Mutating a minibinder against pyridoxal kinase

Target, pyridoxal kinase: MSAVEEALRKERNKRVLSIQSHVVHGYAGNKASVFPLQINGFEVDPINSVQFSNHAGNVEFLNLPTRYKHVKGQRLTDVELTELYEGLKLNEINEYSYILTGYCGNVSFLKKIADIITDLKNNDPNVMFVCDPVMGDNGKYYVPKDLLPVYRDVIVPMADVLTPNAFELGYCE

Starting binder: GKKIIIVLLEGDKHPDAISLFPFEEDGKDYLKLIFSFEDGNIQIVVVDTEKREIVYSELIKKN

Here is the predicted structure of the unmutated complex.
Amino acid sequence: MSAVEEALRKERNKRVLSIQSHVVHGYAGNKASVFPLQINGFEVDPINSVQFSNHAGNVEFLNLPTRYKHVKGQRLTDVELTELYEGLKLNEINEYSYILTGYCGNVSFLKKIADIITDLKNNDPNVMFVCDPVMGDNGKYYVPKDLLPVYRDVIVPMADVLTPNAFELGYCE
Amino acid sequence: GKKIIIVLLEGDKHPDAISLFPFEEDGKDYLKLIFSFEDGNIQIVVVDTEKREIVYSELIKKN
């Protein structure tokens, strides 16, 4: 490995695109994962798929026990995700060694994630896609069931690491 | 196609957070995954990214 190739590899190994949730109070998603990466010298670019006031479990479809009875916030749309990624791409800063994804609330957002992963892998086939295929737990769905075919047919084939629970494993085959 | 690495989550609930920490040891590239669960359990998995296999897994249960 030449000195130039090693220098590029070392710099590349420190960039992470993290598409996860955010909470104002508490620690979940990007709020929990970004700071530890940053203090360990990683360049983490967080895209917050949602910004909620607090832990919600999954506010759309589950009455999961939480510490909090109410949650308010914003959900990033597929159009807004597209705008953010276009900005990164136009400035030529859409270069990552790792991509981490988590909760996605609807099909159009998940399909846009798939487009972004495809574009990043075309740019650098060595990028590692770490996918948490959040769908549900203990026989209950956190997300609309129409996400299943997108995960199974589009997302999973592109994943380098997949982190399902037992419920989700059956749908990742 | 490339081999996919499947890390089965061992917590009773879905994690609140997933963190990843790439590191190098003896010229080999590894990826540490840390899963923080709502019940306080923590799962740690280390992957050899070149061989595409899990080389360490631990579940730390809350007392």
């Amino acid at each position: 490995m030449s000195a130039v190739e090693e220098a590029l590899r070392k710099e590349r190994n420190k960039r992470v695109l993290s598409i996860q949730s955010h909470v104002v109070h508490g620690y979940a998603g990007n709020k929990a994962s970004v700071f530890p990466l940053q203090i360990n010298g990683f360049e983490v670019d967080p895209i917050n798929s949602v910004q909620f006031s607090n832990h919600a479990g999954n506010v759309e479809f589950l009455n999961l026990p939480t510490r909090y009875k109410h949650v308010k916030g914003q959900r990033l749309t597929d159009v807004e995700l597209t705008e953010l990624y276009e900005g990164l791409k136009l400035n030529e800063i859409n270069e990552y060694s790792y991509i981490l994804t988590g909760y996605c609330g609807n099909v159009s957002f998940l399909k846009k994630i798939a487009d972004i992963i495809t574009d990043l892998k075309n740019n650098d086939p060595n990028v590692m896609f770490v996918c948490d295929p959040v769908m549900g737990d203990n026989g209950k769905y956190y997300v609309p069931k129409d996400l299943l075919p997108v995960y199974r047919d589009v997302i999973v084939p592109m994943a380098d690491v997949l982190t399902p629970n037992a419920f989700e494993l059956g749908y990742c085959e | 196609g490339k081999k996919i690495i499947i890390v089965l989550l061992e917590g009773d609930k879905h994690p609140d957070a997933i963190s990843l920490f790439p590191f190098e040891e003896d010229g080999k590239d590894y990826l540490k995954l840390i899963f923080s669960f709502e019940d306080g359990n923590i799962q740690i998995v280390v992957v050899d990214t070149e061989k595409r296999e899990i080389v360490y897994s631990e579940l730390i249960k809350k007392n």

The site includes a target loop from Ala159 to Asn165, a largely hydrophobic patch around Phe42, Tyr98, Leu100 and Val130, a helix carrying Ala32 to Asn40, and the acidic residues Asp132 and Glu168. All structures and effects on binding described here come from computational prediction, not laboratory measurement. Each step introduces mutations into the running best binder, which at first is the starting design.

Q: Step 1. Is p.Lys2Tyr + p.Pro22Leu + p.Leu31Trp a predicted improvement over the running best?

A: No, it is predicted to be a step backward. Binder Tyr2 lacks the lysine's hydrogen bond to the backbone of target Pro125, Leu22 keeps target Tyr98 but loses Phe42, and Trp31 shifts from target Tyr98 to Met128. Binder Leu20 also trades target Leu100 and Val130 for Phe42. The larger side chains may unsettle the hydrophobic patch, though none is tested alone.

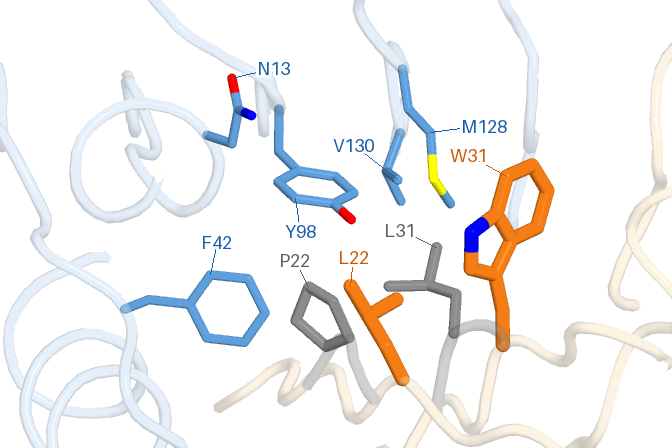
Binder p.Pro22Leu + p.Leu31Trp, with old side chains in gray, new ones in orange, and target residues including Phe42, Tyr98 and Met128 in blue. Dashes in these pictures mark polar contacts in a single prediction; the discussion ignores those that don't recur across predictions.

Q: Step 2. True or false: with p.Ser19Ala + p.Phe21Tyr + p.Pro22Tyr, predicted binding falls below that of the running best.

A: True, it is predicted to bind less well. Binder residue 21 moves from target Pro36 and Leu37 to Asn40, and Ala19 only grazes that helix. Binder Tyr22 merely brushes target Phe42 and Tyr98, where proline sits snugly, suggesting that a compact ring fits better.

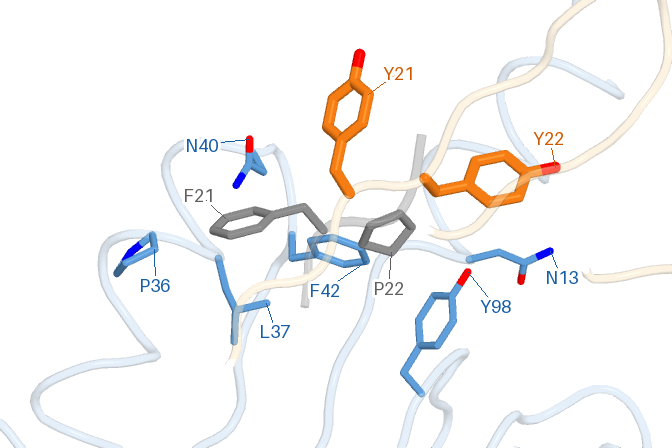
Binder p.Phe21Tyr + p.Pro22Tyr with target Pro36, Leu37, Asn40, Phe42 and Tyr98.

Q: Step 3. Might p.Leu20Asn + p.Leu33Ile be expected to bind the target more poorly?

A: Yes, poorer binding is expected. Binder Leu20 lies against target Val16, Tyr98, Leu100 and Val130, whereas Asn20 keeps only Leu100. Binder residue 33 makes marginal contact either way, so the likelier cause is a polar amide placed on a nonpolar surface.

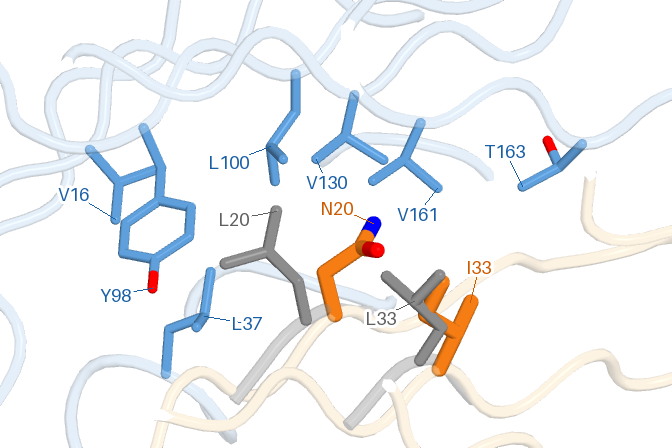
Binder p.Leu20Asn + p.Leu33Ile with target Val16, Tyr98, Leu100, Val130 and Val161.

Q: Step 4. Would dropping p.Ile4Pro + p.Lys13Ser from the panel mean missing a better predicted binder?

A: Yes, it is predicted to bind better, and both mutations are carried forward. Binder Pro4 keeps target Ala159 and exchanges Val156 for Leu162, while binder residue 13 swaps a glancing contact with target Asp137 for one with Arg67. Elsewhere, binder Ala17 gains target Ala32, and binder Leu20 gains target Leu37 and Phe42 but loses Val130. Proline may stiffen the binder's loop in a useful shape, but its effect is not isolated.

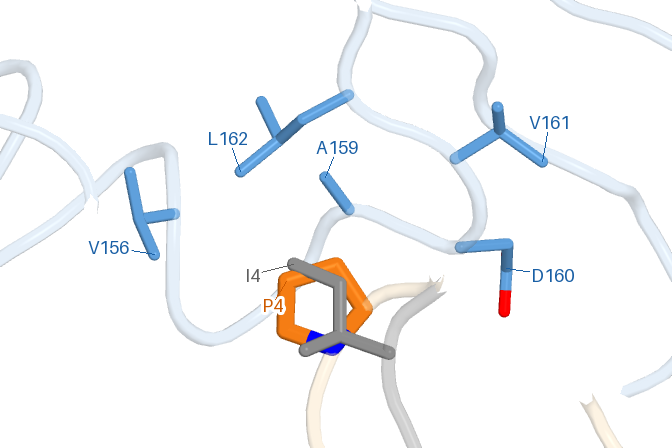
Binder p.Ile4Pro with target Val156, Ala159 and Leu162.

Q: Step 5. Is p.Phe21Asp harmful or helpful?

A: Helpful, according to the prediction, and it joins the running best. Both the outgoing phenylalanine and the aspartate rest against target Asn40, so the new contacts lie elsewhere. Binder His14 hydrogen-bonds to target Asn165, binder Ser19 bonds to the backbone of target Pro36, and binder Ile18 reaches target Leu100. A smaller, polar residue may let the strand settle more closely.

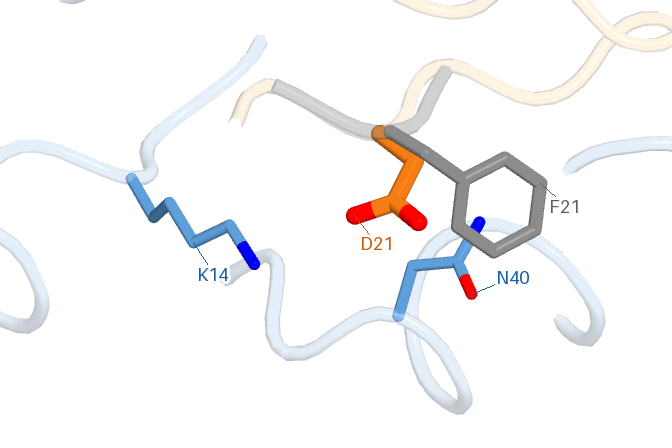
Binder p.Phe21Asp with target Lys14 and Asn40.

Q: Step 6. Does p.Pro4Leu + p.Ile5Val + p.His14Thr improve on the running best?

A: No, modelled binding gets worse. Binder Leu4 adds target Val161, and binder Val5 preserves the backbone hydrogen bonds to target Asp160 and Leu162. Binder Thr14, however, retains only target Val134, giving up the histidine's hydrogen bonds to Asp132, Asn165 and Glu168. Threonine is probably too short to reach them, which could explain the decline.

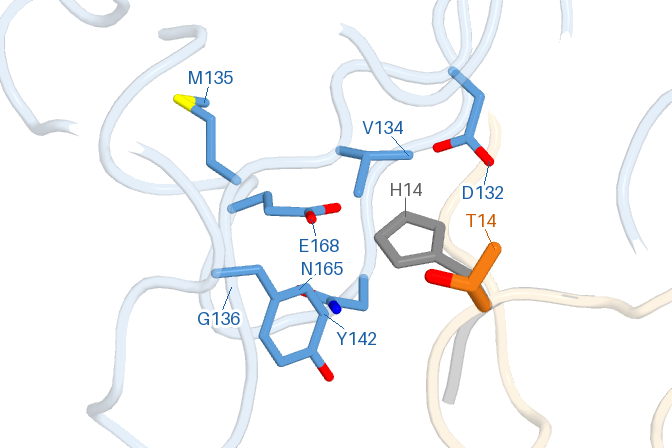
Binder p.His14Thr with target Asp132, Val134, Asn165 and Glu168.

Q: Step 7. True or false: with p.Leu20Ile, the binder is no longer expected to match the running best.

A: False; it should bind about as well, and leucine stays. Binder Ile20 keeps target Phe42 and Tyr98 and the backbone hydrogen bond to Asn40, while exchanging Leu37 and Val130 for Leu100. The patch seems to accept either branched hydrophobic shape.

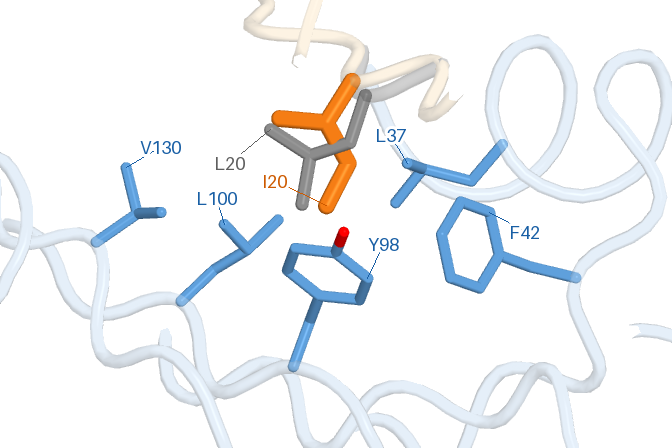
Binder p.Leu20Ile with target Leu37, Phe42, Tyr98, Leu100 and Val130.

Q: Step 8. Might weaker binding be expected from p.Leu9His + p.Ile18Asp + p.Glu24Gln?

A: Yes, far weaker binding is expected. Binder His9 adds hydrogen bonds to target Thr163, but binder Asp18 loses target Leu100, and binder Gln24 loses the salt bridge to target Lys10. Putting a carboxylate beside the hydrophobic patch is plausibly costly, although the blame cannot be divided here. Extra hydrogen bonds do not guarantee a better design.

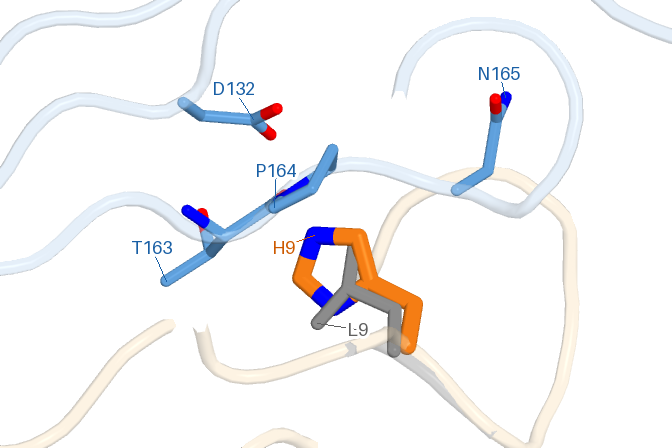
Binder p.Leu9His with target Thr163, Pro164 and Asn165.

Q: Step 9. Would leaving out p.Ala17Asn + p.Leu31Val mean missing a better predicted binder?

A: No, predicted binding declines. Binder Asn17 keeps target Ala32 and adds Ser33, binder Val31 still meets target Tyr98, and target Leu100 passes from binder Ile18 to Leu20. These small shifts do not explain the result.

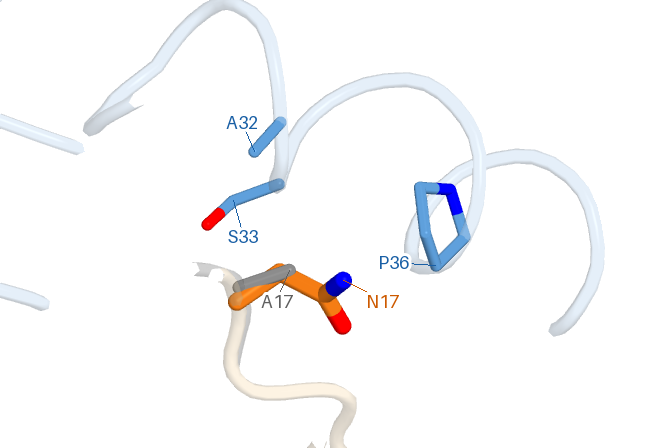
Binder p.Ala17Asn with target Ala32, Ser33 and Pro36.

Q: Step 10. Is p.Leu8Asp + p.Arg52Lys harmful or helpful?

A: Very harmful, the prediction suggests. Binder Leu8 rests against target Asn165, whereas Asp8 only skims Pro164 and Leu169. Binder Lys52 keeps the positive charge but loses the salt bridge to target Asp160, perhaps because lysine lacks arginine's reach and broad hydrogen-bonding tip. Either loss could matter.

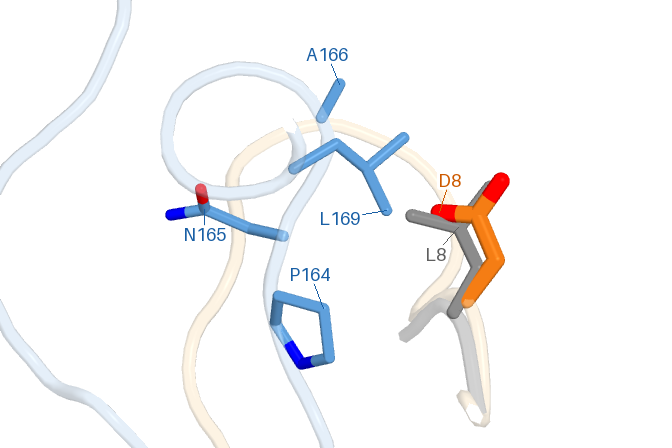
Binder p.Leu8Asp with target Pro164, Asn165 and Leu169.

Q: Step 11. Is p.Leu33Asp + p.Glu38Ser an improvement over the running best?

A: No, it is a large predicted step backward, and the binder can no longer be placed reliably on the target. Beforehand, binder Leu33 only grazes target Val130 and Val161, and binder Glu38 has no lasting partner. Lost contacts therefore explain little. A charge at strand position 33 may instead disturb the binder's own fold.

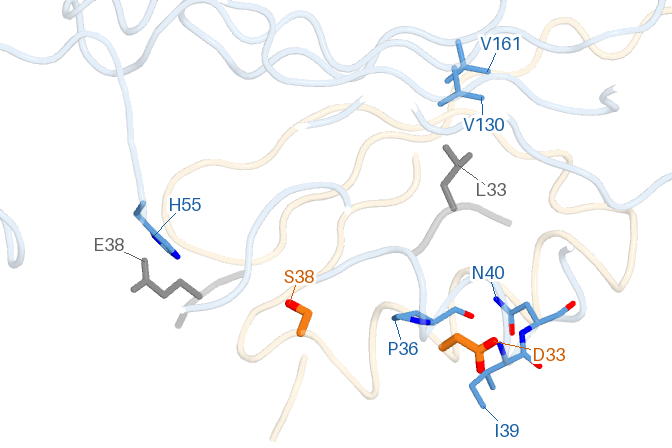
Binder p.Leu33Asp + p.Glu38Ser, laid onto the earlier design's pose, with target Pro36, Asn40, Val130 and Val161.

Q: Step 12. True or false: with p.Pro4Ile + p.Asn41Asp + p.Lys62Asn, predicted binding no longer equals that of the running best.

A: False; it is predicted to bind about as well, and the running best stands. Binder Ile4 regains target Val156 at the expense of Asp160 and Leu162, while binder positions 41 and 62 remain uninvolved. Binder His14 loses hydrogen bonds to target Asp132 and Asn165, perhaps offset by new binder contacts with target Tyr142, Ala166 and Leu169. This cautions against crediting step 4 to proline alone.

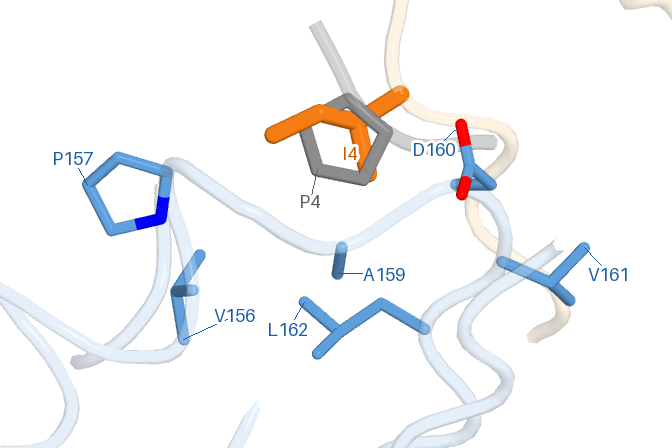
Binder p.Pro4Ile with target Val156, Ala159, Asp160 and Leu162.

Q: Step 13. Might p.Glu24Asp be expected to bind more poorly?

A: No; binding should be similar in the model, and the running best is unchanged. The shorter acid loses the salt bridge to target Lys10, and binder Ser19 loses its hydrogen bond to target Pro36. Neither appears essential, which makes position 24 a less likely culprit in step 8.

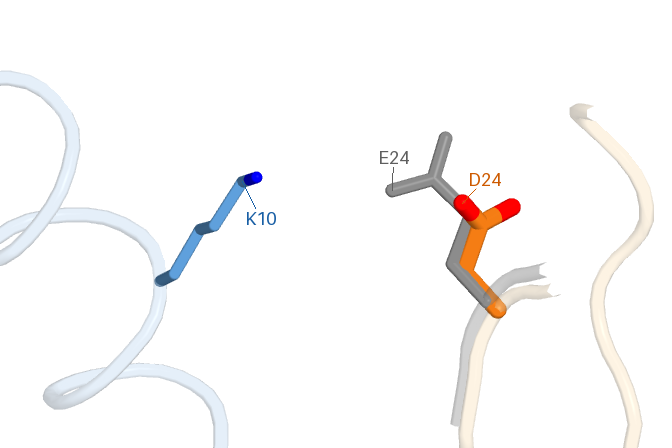
Binder p.Glu24Asp with target Lys10.

Q: Step 14. Would dropping p.Ile6Phe + p.Glu24Asp + p.Phe35Leu mean missing a better predicted binder?

A: Yes, predicted binding improves, and all three mutations are carried forward. Binder Phe6 keeps target Leu162 and trades Pro164 for Leu169. Binder Asp24 and Leu35 let go of target Lys10 and Thr163, while binder Pro4, Val7 and Leu8 gain target Val156, Thr163 and Ala166, respectively. An aromatic ring against these leucines is a plausible benefit, since p.Glu24Asp alone is neutral, but p.Phe35Leu may also contribute.

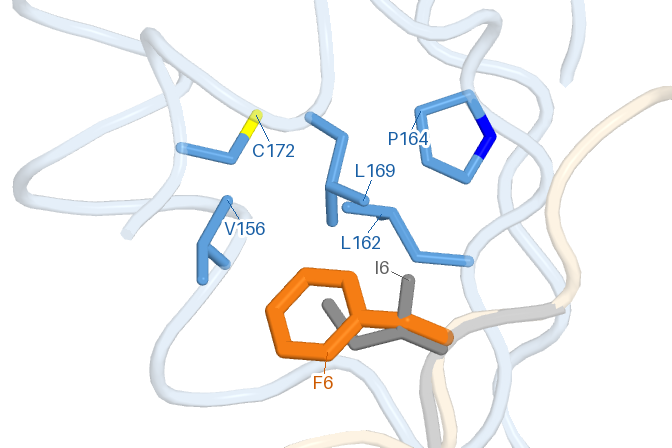
Binder p.Ile6Phe with target Leu162, Pro164 and Leu169.

Q: Step 15. Is p.Ala17Gln harmful or helpful?

A: Neither, by prediction, so alanine stays. Binder Gln17 keeps target Ala32 and extends to Pro36, while binder Ser19 loses its hold on that same proline. The gain and loss may cancel.

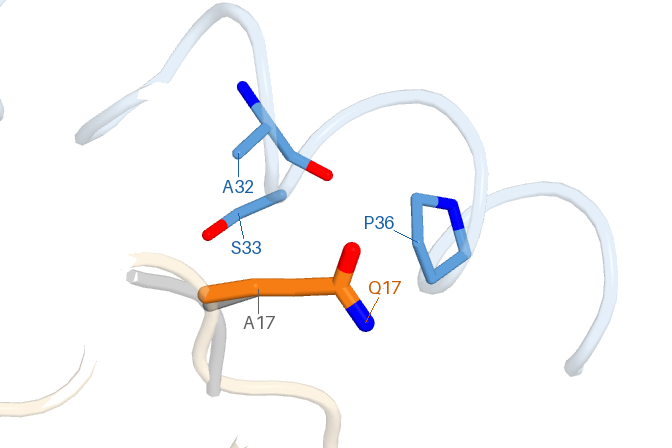
Binder p.Ala17Gln with target Ala32, Ser33 and Pro36.

Q: Step 16. Does p.His14Asn + p.Asp21Ala + p.Ile34Leu improve on the running best?

A: No, computed binding is far worse. Binder Asn14 gives up target Asp132, Val134 and Glu168 and only brushes Tyr142. Contact with target Asn40 fades at binder Ala21 and disappears at Leu34, where it is faint to begin with. As in step 6, suspicion falls on losing the histidine, though losing Asp21 may count too.

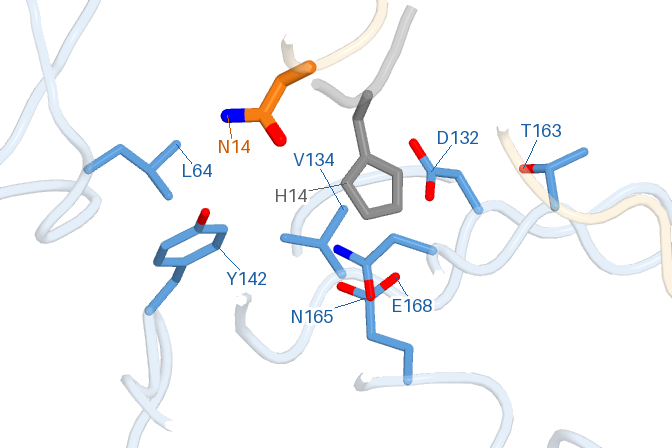
Binder p.His14Asn with target Asp132, Val134, Tyr142 and Glu168.

Q: Step 17. True or false: with p.Pro15His, predicted binding falls short of the running best.

A: True, it is predicted to bind much less well. Binder residue 15 makes only light contact either way, with target Asp132 and, as histidine, also Thr163. Its neighbor His14, however, loses its hydrogen bond to target Asp132 and its close fit against Asp132 and Glu168. Proline probably holds the loop in a shape that positions His14.

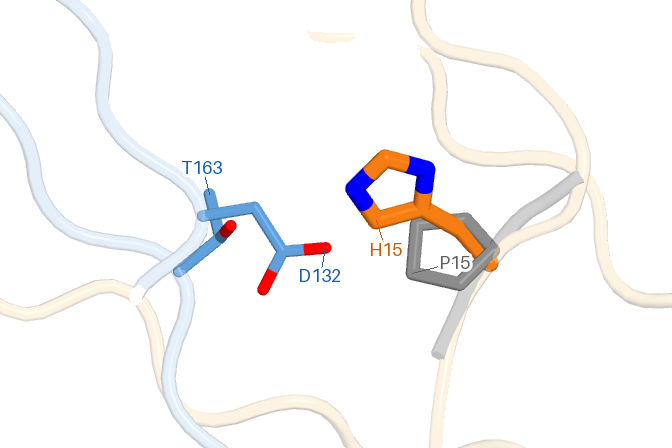
Binder p.Pro15His with target Asp132 and Thr163.

The overall best is the design from step 14, which is predicted to bind far better than the start. It carries p.Ile4Pro + p.Ile6Phe + p.Lys13Ser + p.Phe21Asp + p.Glu24Asp + p.Phe35Leu.

Final binder: GKKPIFVLLEGDSHPDAISLDPFDEDGKDYLKLILSFEDGNIQIVVVDTEKREIVYSELIKKN

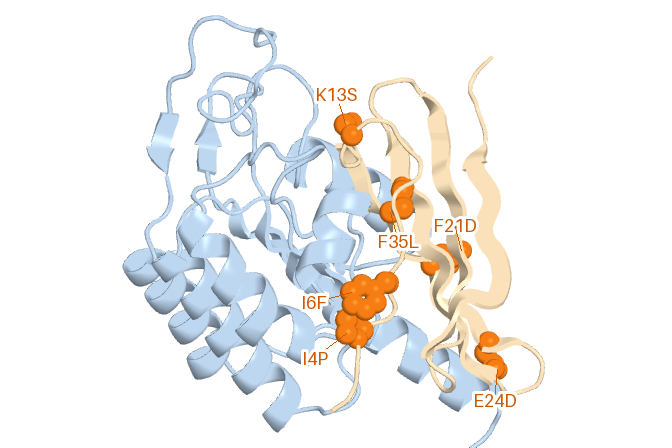
The whole final complex, with the target in pale blue, the binder in pale orange, and side chains that differ from the start as orange spheres.

For this target, the predictions favor a hydrophobic stretch at binder positions 4 to 9, with Ile5, Val7 and Leu9 pairing backbone to backbone with the target loop at Asp160, Leu162 and Pro164, and binder Phe6 lying against target Leu162 and Leu169. They favor binder His14 bridging target Asp132 and Glu168, supported by proline at binder position 15. Along the binder's first strand, they favor branched hydrophobic residues at 18 and 20 and a compact proline at 22 for the hydrophobic patch, with aspartate over phenylalanine at 21. Binder Leu31 against target Tyr98 and binder Arg52 paired with target Asp160 also look worth keeping, whereas the salt bridge from binder position 24 seems dispensable.

The predictions argue against replacing binder His14 or Pro15. With less certainty, because the mutations come in groups, they also disfavor polar or charged residues at binder positions 8, 18, 20 and 33, and bulky ones at 22.